# An antibody Fv against a DUF1858 protein

The starting design was an antibody Fv whose two variable domains both rested on a DUF1858 domain-containing protein from Lactobacillales.

Target: MNNTIDLSQPVANLLDKNPELLELLVELGFAPLANPQMRETVGRQVSLIQGAAMHGLPIEKIRDILVANGYEVTGLGE

Starting design: VH: QVQLVQSGAEVKKPGASVKVSCKASGYTSTYAVSHWVRQAPGQGLEYMGWIILDNGLTNYAQKFQGRVTMTRDTSISTVYMEVRRLRSDDTAVYYCATYTYNYFVWGQGTLVTVSS VL: DIVMTQSPSSLSASVGDRVTITCRASQNINNFLHWYQHEPGKAPKLLIYAADNLEGGVTSRFSGSGSGTDFTLTISTLQPEDFATYYCLQSGPLIMTFGGGTKVDIK

A model of the two together, with the target as the first chain:
Amino acid sequence: MNNTIDLSQPVANLLDKNPELLELLVELGFAPLANPQMRETVGRQVSLIQGAAMHGLPIEKIRDILVANGYEVTGLGE
Amino acid sequence: QVQLVQSGAEVKKPGASVKVSCKASGYTSTYAVSHWVRQAPGQGLEYMGWIILDNGLTNYAQKFQGRVTMTRDTSISTVYMEVRRLRSDDTAVYYCATYTYNYFVWGQGTLVTVSS
Amino acid sequence: DIVMTQSPSSLSASVGDRVTITCRASQNINNFLHWYQHEPGKAPKLLIYAADNLEGGVTSRFSGSGSGTDFTLTISTLQPEDFATYYCLQSGPLIMTFGGGTKVDIK
Repeated sequence: MNNTIDLSQPVANLLDKNPELLELLVELGFAPLANPQMRETVGRQVSLIQGAAMHGLPIEKIRDILVANGYEVTGLGE
Repeated sequence: QVQLVQSGAEVKKPGASVKVSCKASGYTSTYAVSHWVRQAPGQGLEYMGWIILDNGLTNYAQKFQGRVTMTRDTSISTVYMEVRRLRSDDTAVYYCATYTYNYFVWGQGTLVTVSS
Repeated sequence: DIVMTQSPSSLSASVGDRVTITCRASQNINNFLHWYQHEPGKAPKLLIYAADNLEGGVTSRFSGSGSGTDFTLTISTLQPEDFATYYCLQSGPLIMTFGGGTKVDIK
């Protein structure tokens, strides 16, 4: 389990390293990630930041929830 | 900070095409996604689709598949939305809305009137 | 695309009334349902995101509830500035869908 989540990385790459995040991200609003084909196509082309923008989700809320679940979060424009 | 300025109102005949531009002034992140929504007179909001500015990836609502094309020119911070084979029921105000990080910034709207 | 059925399409209410507006999704969208307030000539304003989370800066008179297919927006004590049209917006799949809207008018 990698403790650091880089929000600017393609989301499928993050899930390769942290497969346990899949259920959490789907619950947070990333419903297309439940589909493996979507993970391997769109998920290889978009970051969590871009995914949040696609779904109109506040990325800072997503960061806060990841931190609350014990992850260090990077890649949000500092 | 970021402001979206859309191209001016247009009057078109059925069967023609219209291309609406949406230019961001100020800062636009490479992570931005541009969404397009329209509102016909006396009707509610209708979602059309999105384009990711960084890579040009698009997705369109099923109603608009085959008639709508979204493109971008990142060198001038501009997104374009084109509707082809216009019908009278395409008369609407068209909005671009760009999401960066945690909020939408909306354009002022572009009235497109389709009349014979 | 997911169909959102919003009801009622309009309602008349007085200042101080409790108002409820509902949306039903054509398939399960978990909690990926958002509520917007819209006044003619202005951009839509986000009120509630992910079914029941109040957007920052939005008065606590607004609340949301529901999951799956059935969702409710509640205005606990209607104020003069709340007379507007309200829309639900689903973001479950890649393409969002608005409900038909609910116009809230003064009685």

Binder residues carry H: or L: for the heavy or light chain, target residues carry no prefix, and numbering is sequential along each chain.

The heavy chain covered the target's helix from Ile49 to Met54, and CDR-H3 lay along the following loop as far as Ile59. The light chain met His55 through CDR-L3 and spread onto the patch around Ala31. All structures were computed, and every change in binding reflects a model's judgment of the interface rather than a measurement.

## CDR-L3 beside His55

L:P93E yielded a predicted looser binder than the starting design. L:Pro93 had only grazed Pro32 and His55, yet with glutamate the complex could not be modelled reliably. Proline restricts the backbone, so its value may have lain in shaping the loop.

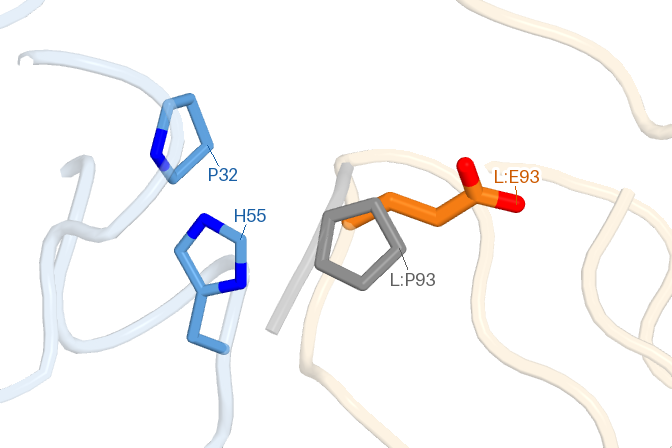
L:P93E beside Pro32 and His55, with the old side chain gray, the new one orange and target residues blue. The close-ups each come from a single predicted structure, whose polar contacts are dashed; the text follows the consensus of the predictions, so the two can differ.

Computationally, the design carrying L:S91T and L:G92F bound less well than the working design, which was still the starting sequence. L:Ser91 had lain against His55 and hydrogen-bonded to it through the backbone, while L:Gly92 skimmed Ala31, Pro32 and His55. The new placement was uncertain, and neither swap could be blamed individually.

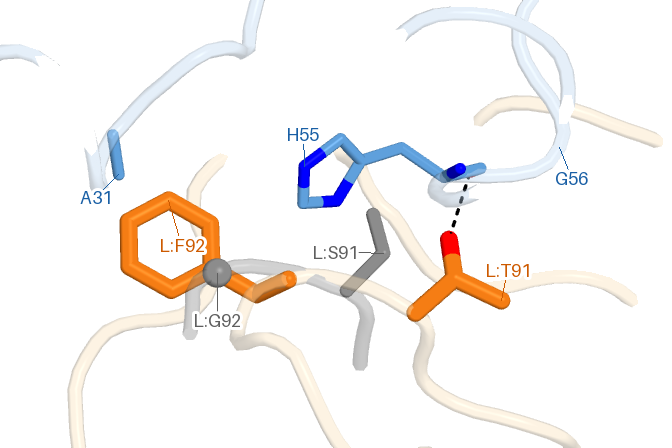
L:S91T and L:G92F near Ala31, His55 and Gly56.

With L:S91T alone, predicted affinity decreased, again without a dependable structure. Threonine keeps the hydroxyl but adds a methyl close to the backbone, which this version of the interface apparently accommodated poorly.

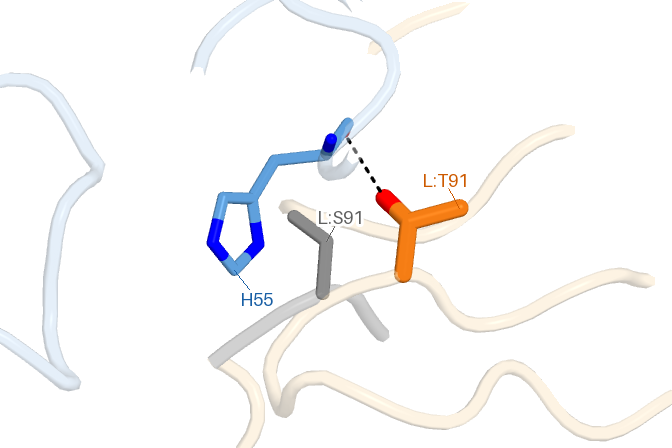
L:S91T next to His55.

## The heavy-chain loops and the light-chain rim

H:D54E, in CDR-H2, gave a binder predicted to be about equivalent to the working design. The longer glutamate hydrogen-bonded to Gln50, which aspartate had scarcely reached, but H:Phe104 lost its contact with Gly56. The two effects may have cancelled, and the swap was not kept.

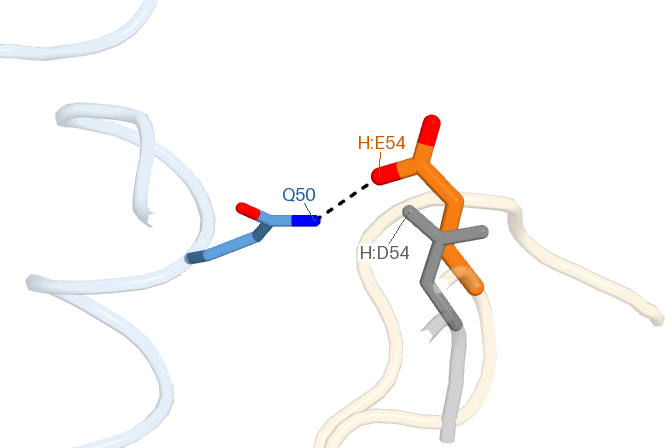
H:D54E next to Gln50.

The design combining H:Y101I with L:S91T compared unfavorably in computed binding. In CDR-H3, H:Tyr101 had rested on Ile59 and Leu76 and made a main-chain hydrogen bond with Ile59. No trustworthy new contacts emerged, and since L:S91T had already hurt on its own, isoleucine's share was unclear.

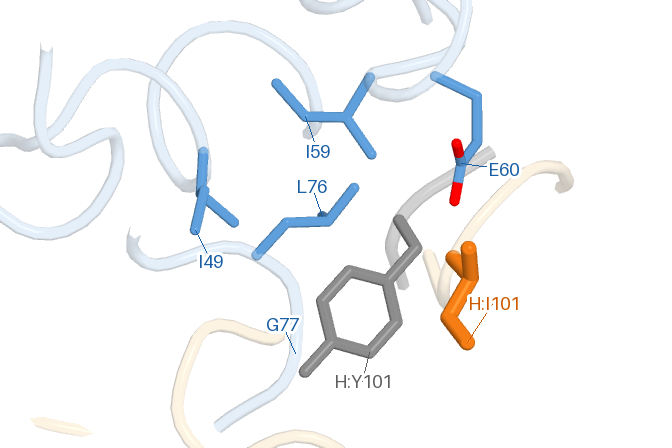
H:Y101I among Ile49, Ile59, Glu60 and Leu76.

The L:P93Y variant's predicted affinity fell. An aromatic ring might have stacked on Pro32, but the model found no convincing arrangement. That side chains as different as glutamate and tyrosine both lost suggested that removing proline was the cost.

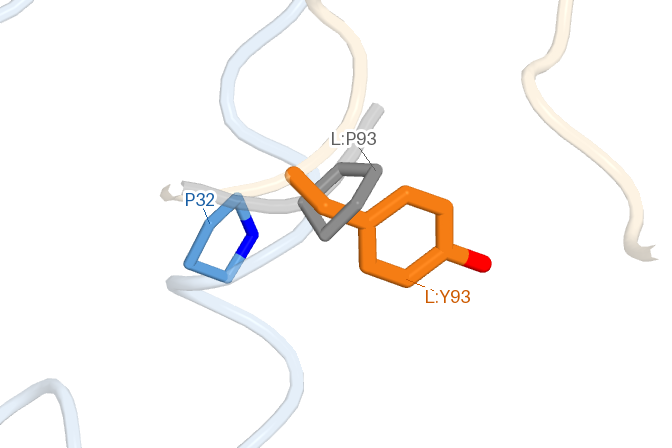
L:P93Y beside Pro32.

L:N53K with L:P93Q produced a binder expected to be looser. L:Asn53, in CDR-L2, had just brushed Lys61, so lysine could have brought two positive charges together. With the geometry unresolved, however, the missing proline was an equally good explanation.

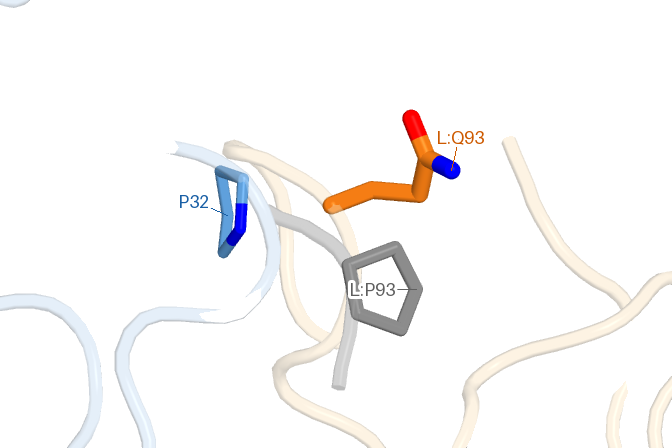
L:P93Q beside Pro32.

In the calculation, the H:Y101K design bound more weakly than the working design and had no well-defined position on the target. Ile59 and Leu76 offer a hydrophobic surface, probably better suited to tyrosine's ring than to a flexible, charged lysine.

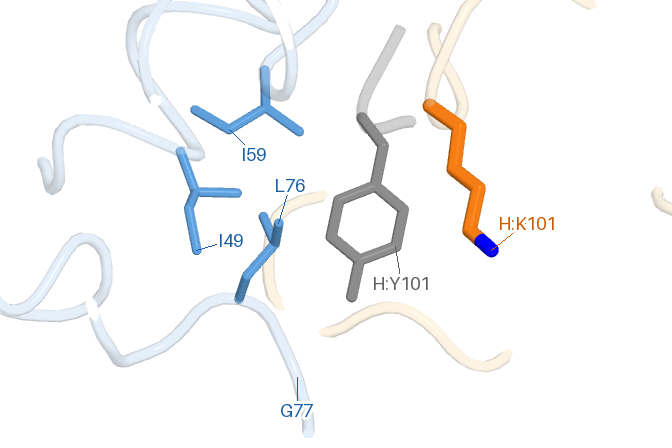
H:Y101K among Ile49, Ile59, Leu76 and Gly77.

## Around Gln50, Pro58 and Ala31

With H:Y31D and L:Y49R together, predicted affinity increased. In CDR-H1, H:Tyr31 had leaned on Ser8, Ile49 and Gln50; aspartate kept the latter two contacts and added a hydrogen bond to Gln50, whose amide is a natural partner for a carboxylate. In the framework, L:Tyr49 had covered Pro58 and Lys61, whereas arginine only skimmed Gly56 and Pro58.

Elsewhere, H:Asp54 gained a hydrogen bond to Gln50 and the L:Gly92 backbone gained one to His55, while H:Asn102 and H:Phe104 lost their packing against Pro58 and Gly56, respectively. The new polar contacts plausibly outweighed those losses. Both swaps entered the working design.

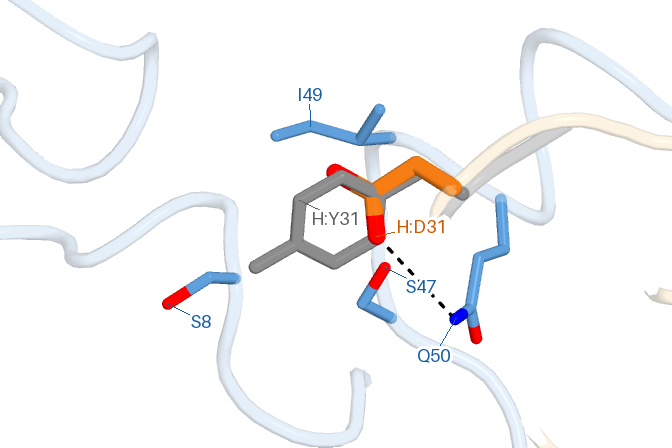
H:Y31D with Ser8, Ser47, Ile49 and Gln50.

L:G92F, applied to this new binder, loosened the modelled binding. Phenylalanine retained the backbone bond to His55 and added contact with Ala31, but H:Tyr99 lost a hydrogen bond to the Gly56 backbone. The added bulk may have shifted how the Fv sat.

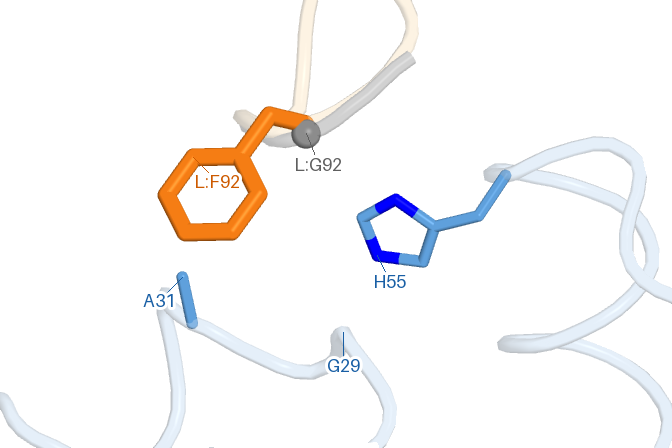
L:G92F near Gly29, Ala31 and His55.

Computationally, the design carrying H:Y101S and L:F32S bound unfavorably relative to the working design. H:Tyr101 had been lying across Ile49, Ile59 and Leu76, where serine offered only a main-chain bond to Ile59. In CDR-L1, L:Phe32 had covered Leu28, Gly29 and Leu57, where serine hardly reached Gly29. Lost hydrophobic packing at either site, or both, was the likely cause.

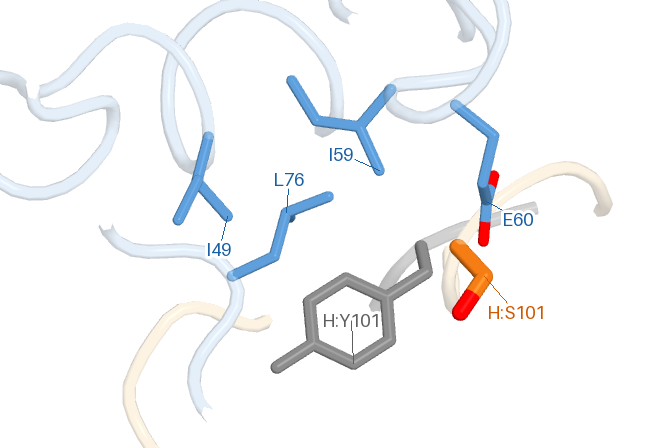
H:Y101S among Ile49, Ile59, Glu60 and Leu76.

Predicted affinity dropped sharply with H:D31Y and H:I52N. These swaps removed a carboxylate bonded to Gln50 and put a polar amide where H:Ile52 had nestled against Val46, Gln50 and Met54. The resulting complex was too uncertain to interpret.

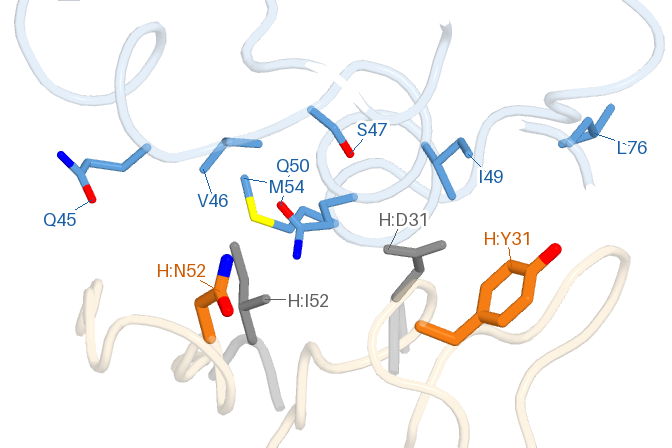
H:D31Y and H:I52N around Val46, Ile49, Gln50 and Met54.

H:D31Y alone also yielded a far looser predicted binder, with no reliable docking. Because L:Arg49 stayed, this reversion showed that H:Asp31 mattered greatly in this background, probably through its bond to Gln50. It did not establish whether the arginine helped.

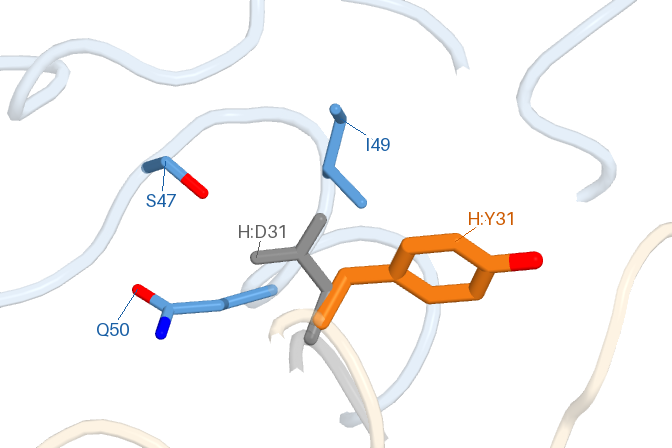
H:D31Y with Ser47, Ile49 and Gln50.

## The helix end at His55 and Gly56

The design with H:Y99K and L:G92V bound far less favorably in the model. H:Tyr99 had lain over Ala53, Gly56 and Leu57, hydrogen-bonding to the backbone of the latter two, and L:Gly92 had bonded to His55. Lysine lacks the flat ring and valine restricts a backbone more than glycine does, so either could have been responsible; no credible structure was available to distinguish them.

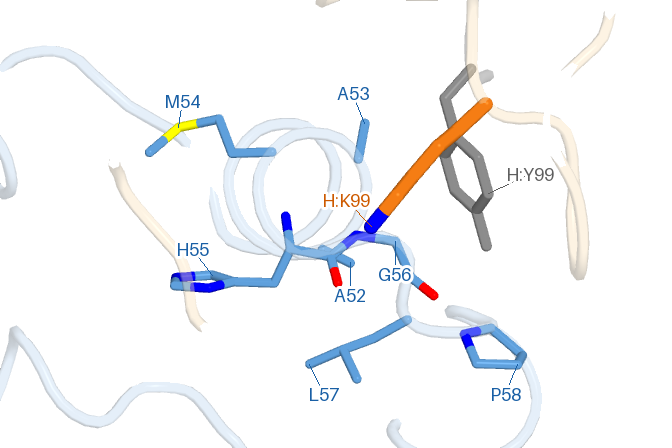
H:Y99K, laid onto the earlier design's pose, along the target from Ala52 to Pro58.

When L:S91T was made in the current working design, predicted affinity rose, and the swap was kept. Threonine preserved the bond from its backbone to His55 but lost serine's packing there and its bond to the His55 backbone, so the contacts did not explain the gain. The same swap had hurt before H:Y31D and L:Y49R arrived, so its effect evidently depended on the rest of the interface.

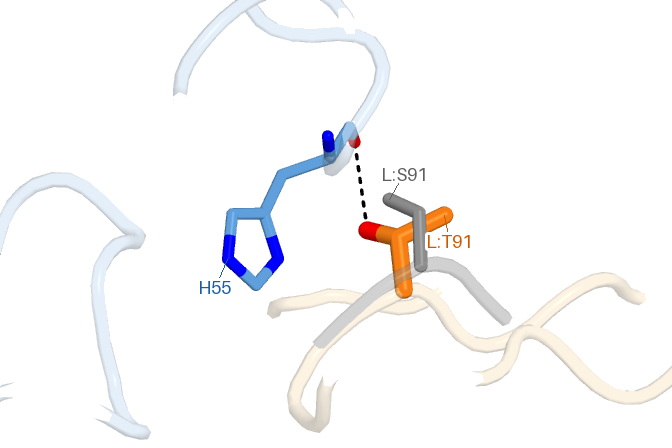
L:S91T next to His55.

L:G92F, added beside that threonine, gave a binder predicted to be much looser. The ring again met Ala31 and the His55 bond survived, while H:Asn102 gained packing against Pro58 and L:Arg49 lost it. As before, bulk here seemed to disturb contacts some distance away.

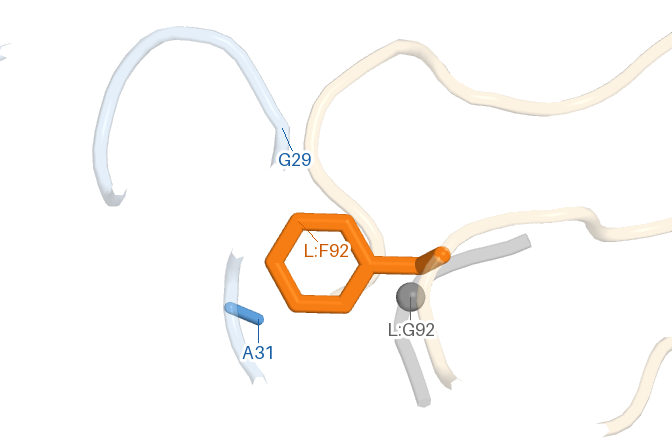
L:G92F near Gly29 and Ala31.

## The edges at Gln45 and Glu60

Computationally, the design carrying H:T30H and H:L57N bound much more weakly than the working design. H:Thr30 had made only glancing contact with Gln50, whereas H:Leu57 had rested against Gln45. Losing leucine's packing was a plausible cause, but the new arrangement was unsettled and the larger histidine could not be excluded.

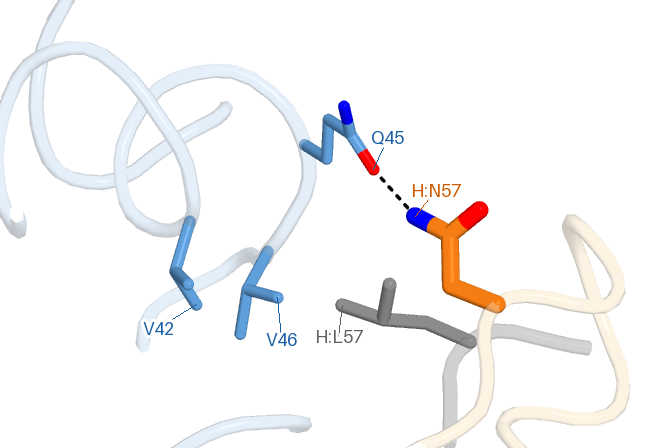
H:L57N near Val42, Gln45 and Val46.

The H:N102S variant's predicted affinity increased, and the swap was carried forward. Asparagine had lightly touched Pro58, Ile59 and Glu60; serine grazed only Pro58 and Glu60. A smaller side chain may have fitted more easily, though no new contact accounted for the gain.

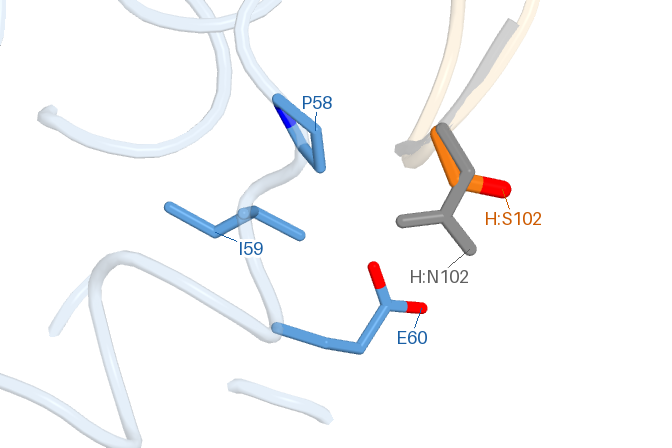
H:N102S beside Pro58, Ile59 and Glu60.

## The whole interface

The best design carried H:Y31D, H:N102S, L:Y49R and L:S91T. It had a confidently modelled interface and was predicted to bind far better than the start.

Final design: VH: QVQLVQSGAEVKKPGASVKVSCKASGYTSTDAVSHWVRQAPGQGLEYMGWIILDNGLTNYAQKFQGRVTMTRDTSISTVYMEVRRLRSDDTAVYYCATYTYSYFVWGQGTLVTVSS VL: DIVMTQSPSSLSASVGDRVTITCRASQNINNFLHWYQHEPGKAPKLLIRAADNLEGGVTSRFSGSGSGTDFTLTISTLQPEDFATYYCLQTGPLIMTFGGGTKVDIK

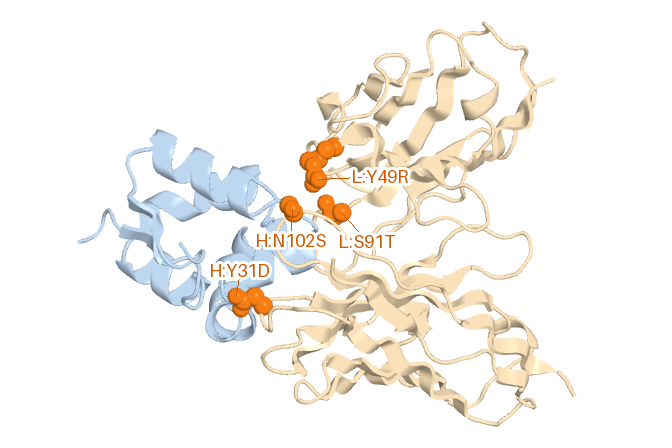
The final complex, with the target pale blue, the binder pale orange and side chains that differ from the start as orange spheres.

The predictions favored hydrogen-bond partners around Gln50, supplied by H:Asp31 and H:Asp54, and backbone bonds to His55 from L:Thr91 and L:Gly92. They also favored keeping aromatic rings: H:Tyr101 on Ile49, Ile59 and Leu76 and, judging only from paired swaps, H:Tyr99 over the helix end and L:Phe32 near Gly29. H:Val33, H:Trp50 and H:Ile52 provided a hydrophobic surround for Met54, though none was tested alone. Near Pro58, a small serine was preferred to H:Asn102, while L:Arg49 bonded to the Gly56 backbone but sat close to the like charge of Lys61.

The models disfavored bulk at L:Gly92, replacement of L:Pro93, lysine in place of H:Tyr101 and a return from H:Asp31 to tyrosine. They favored L:Thr91 only after other positions had changed, so that preference should not be assumed to transfer to another binder.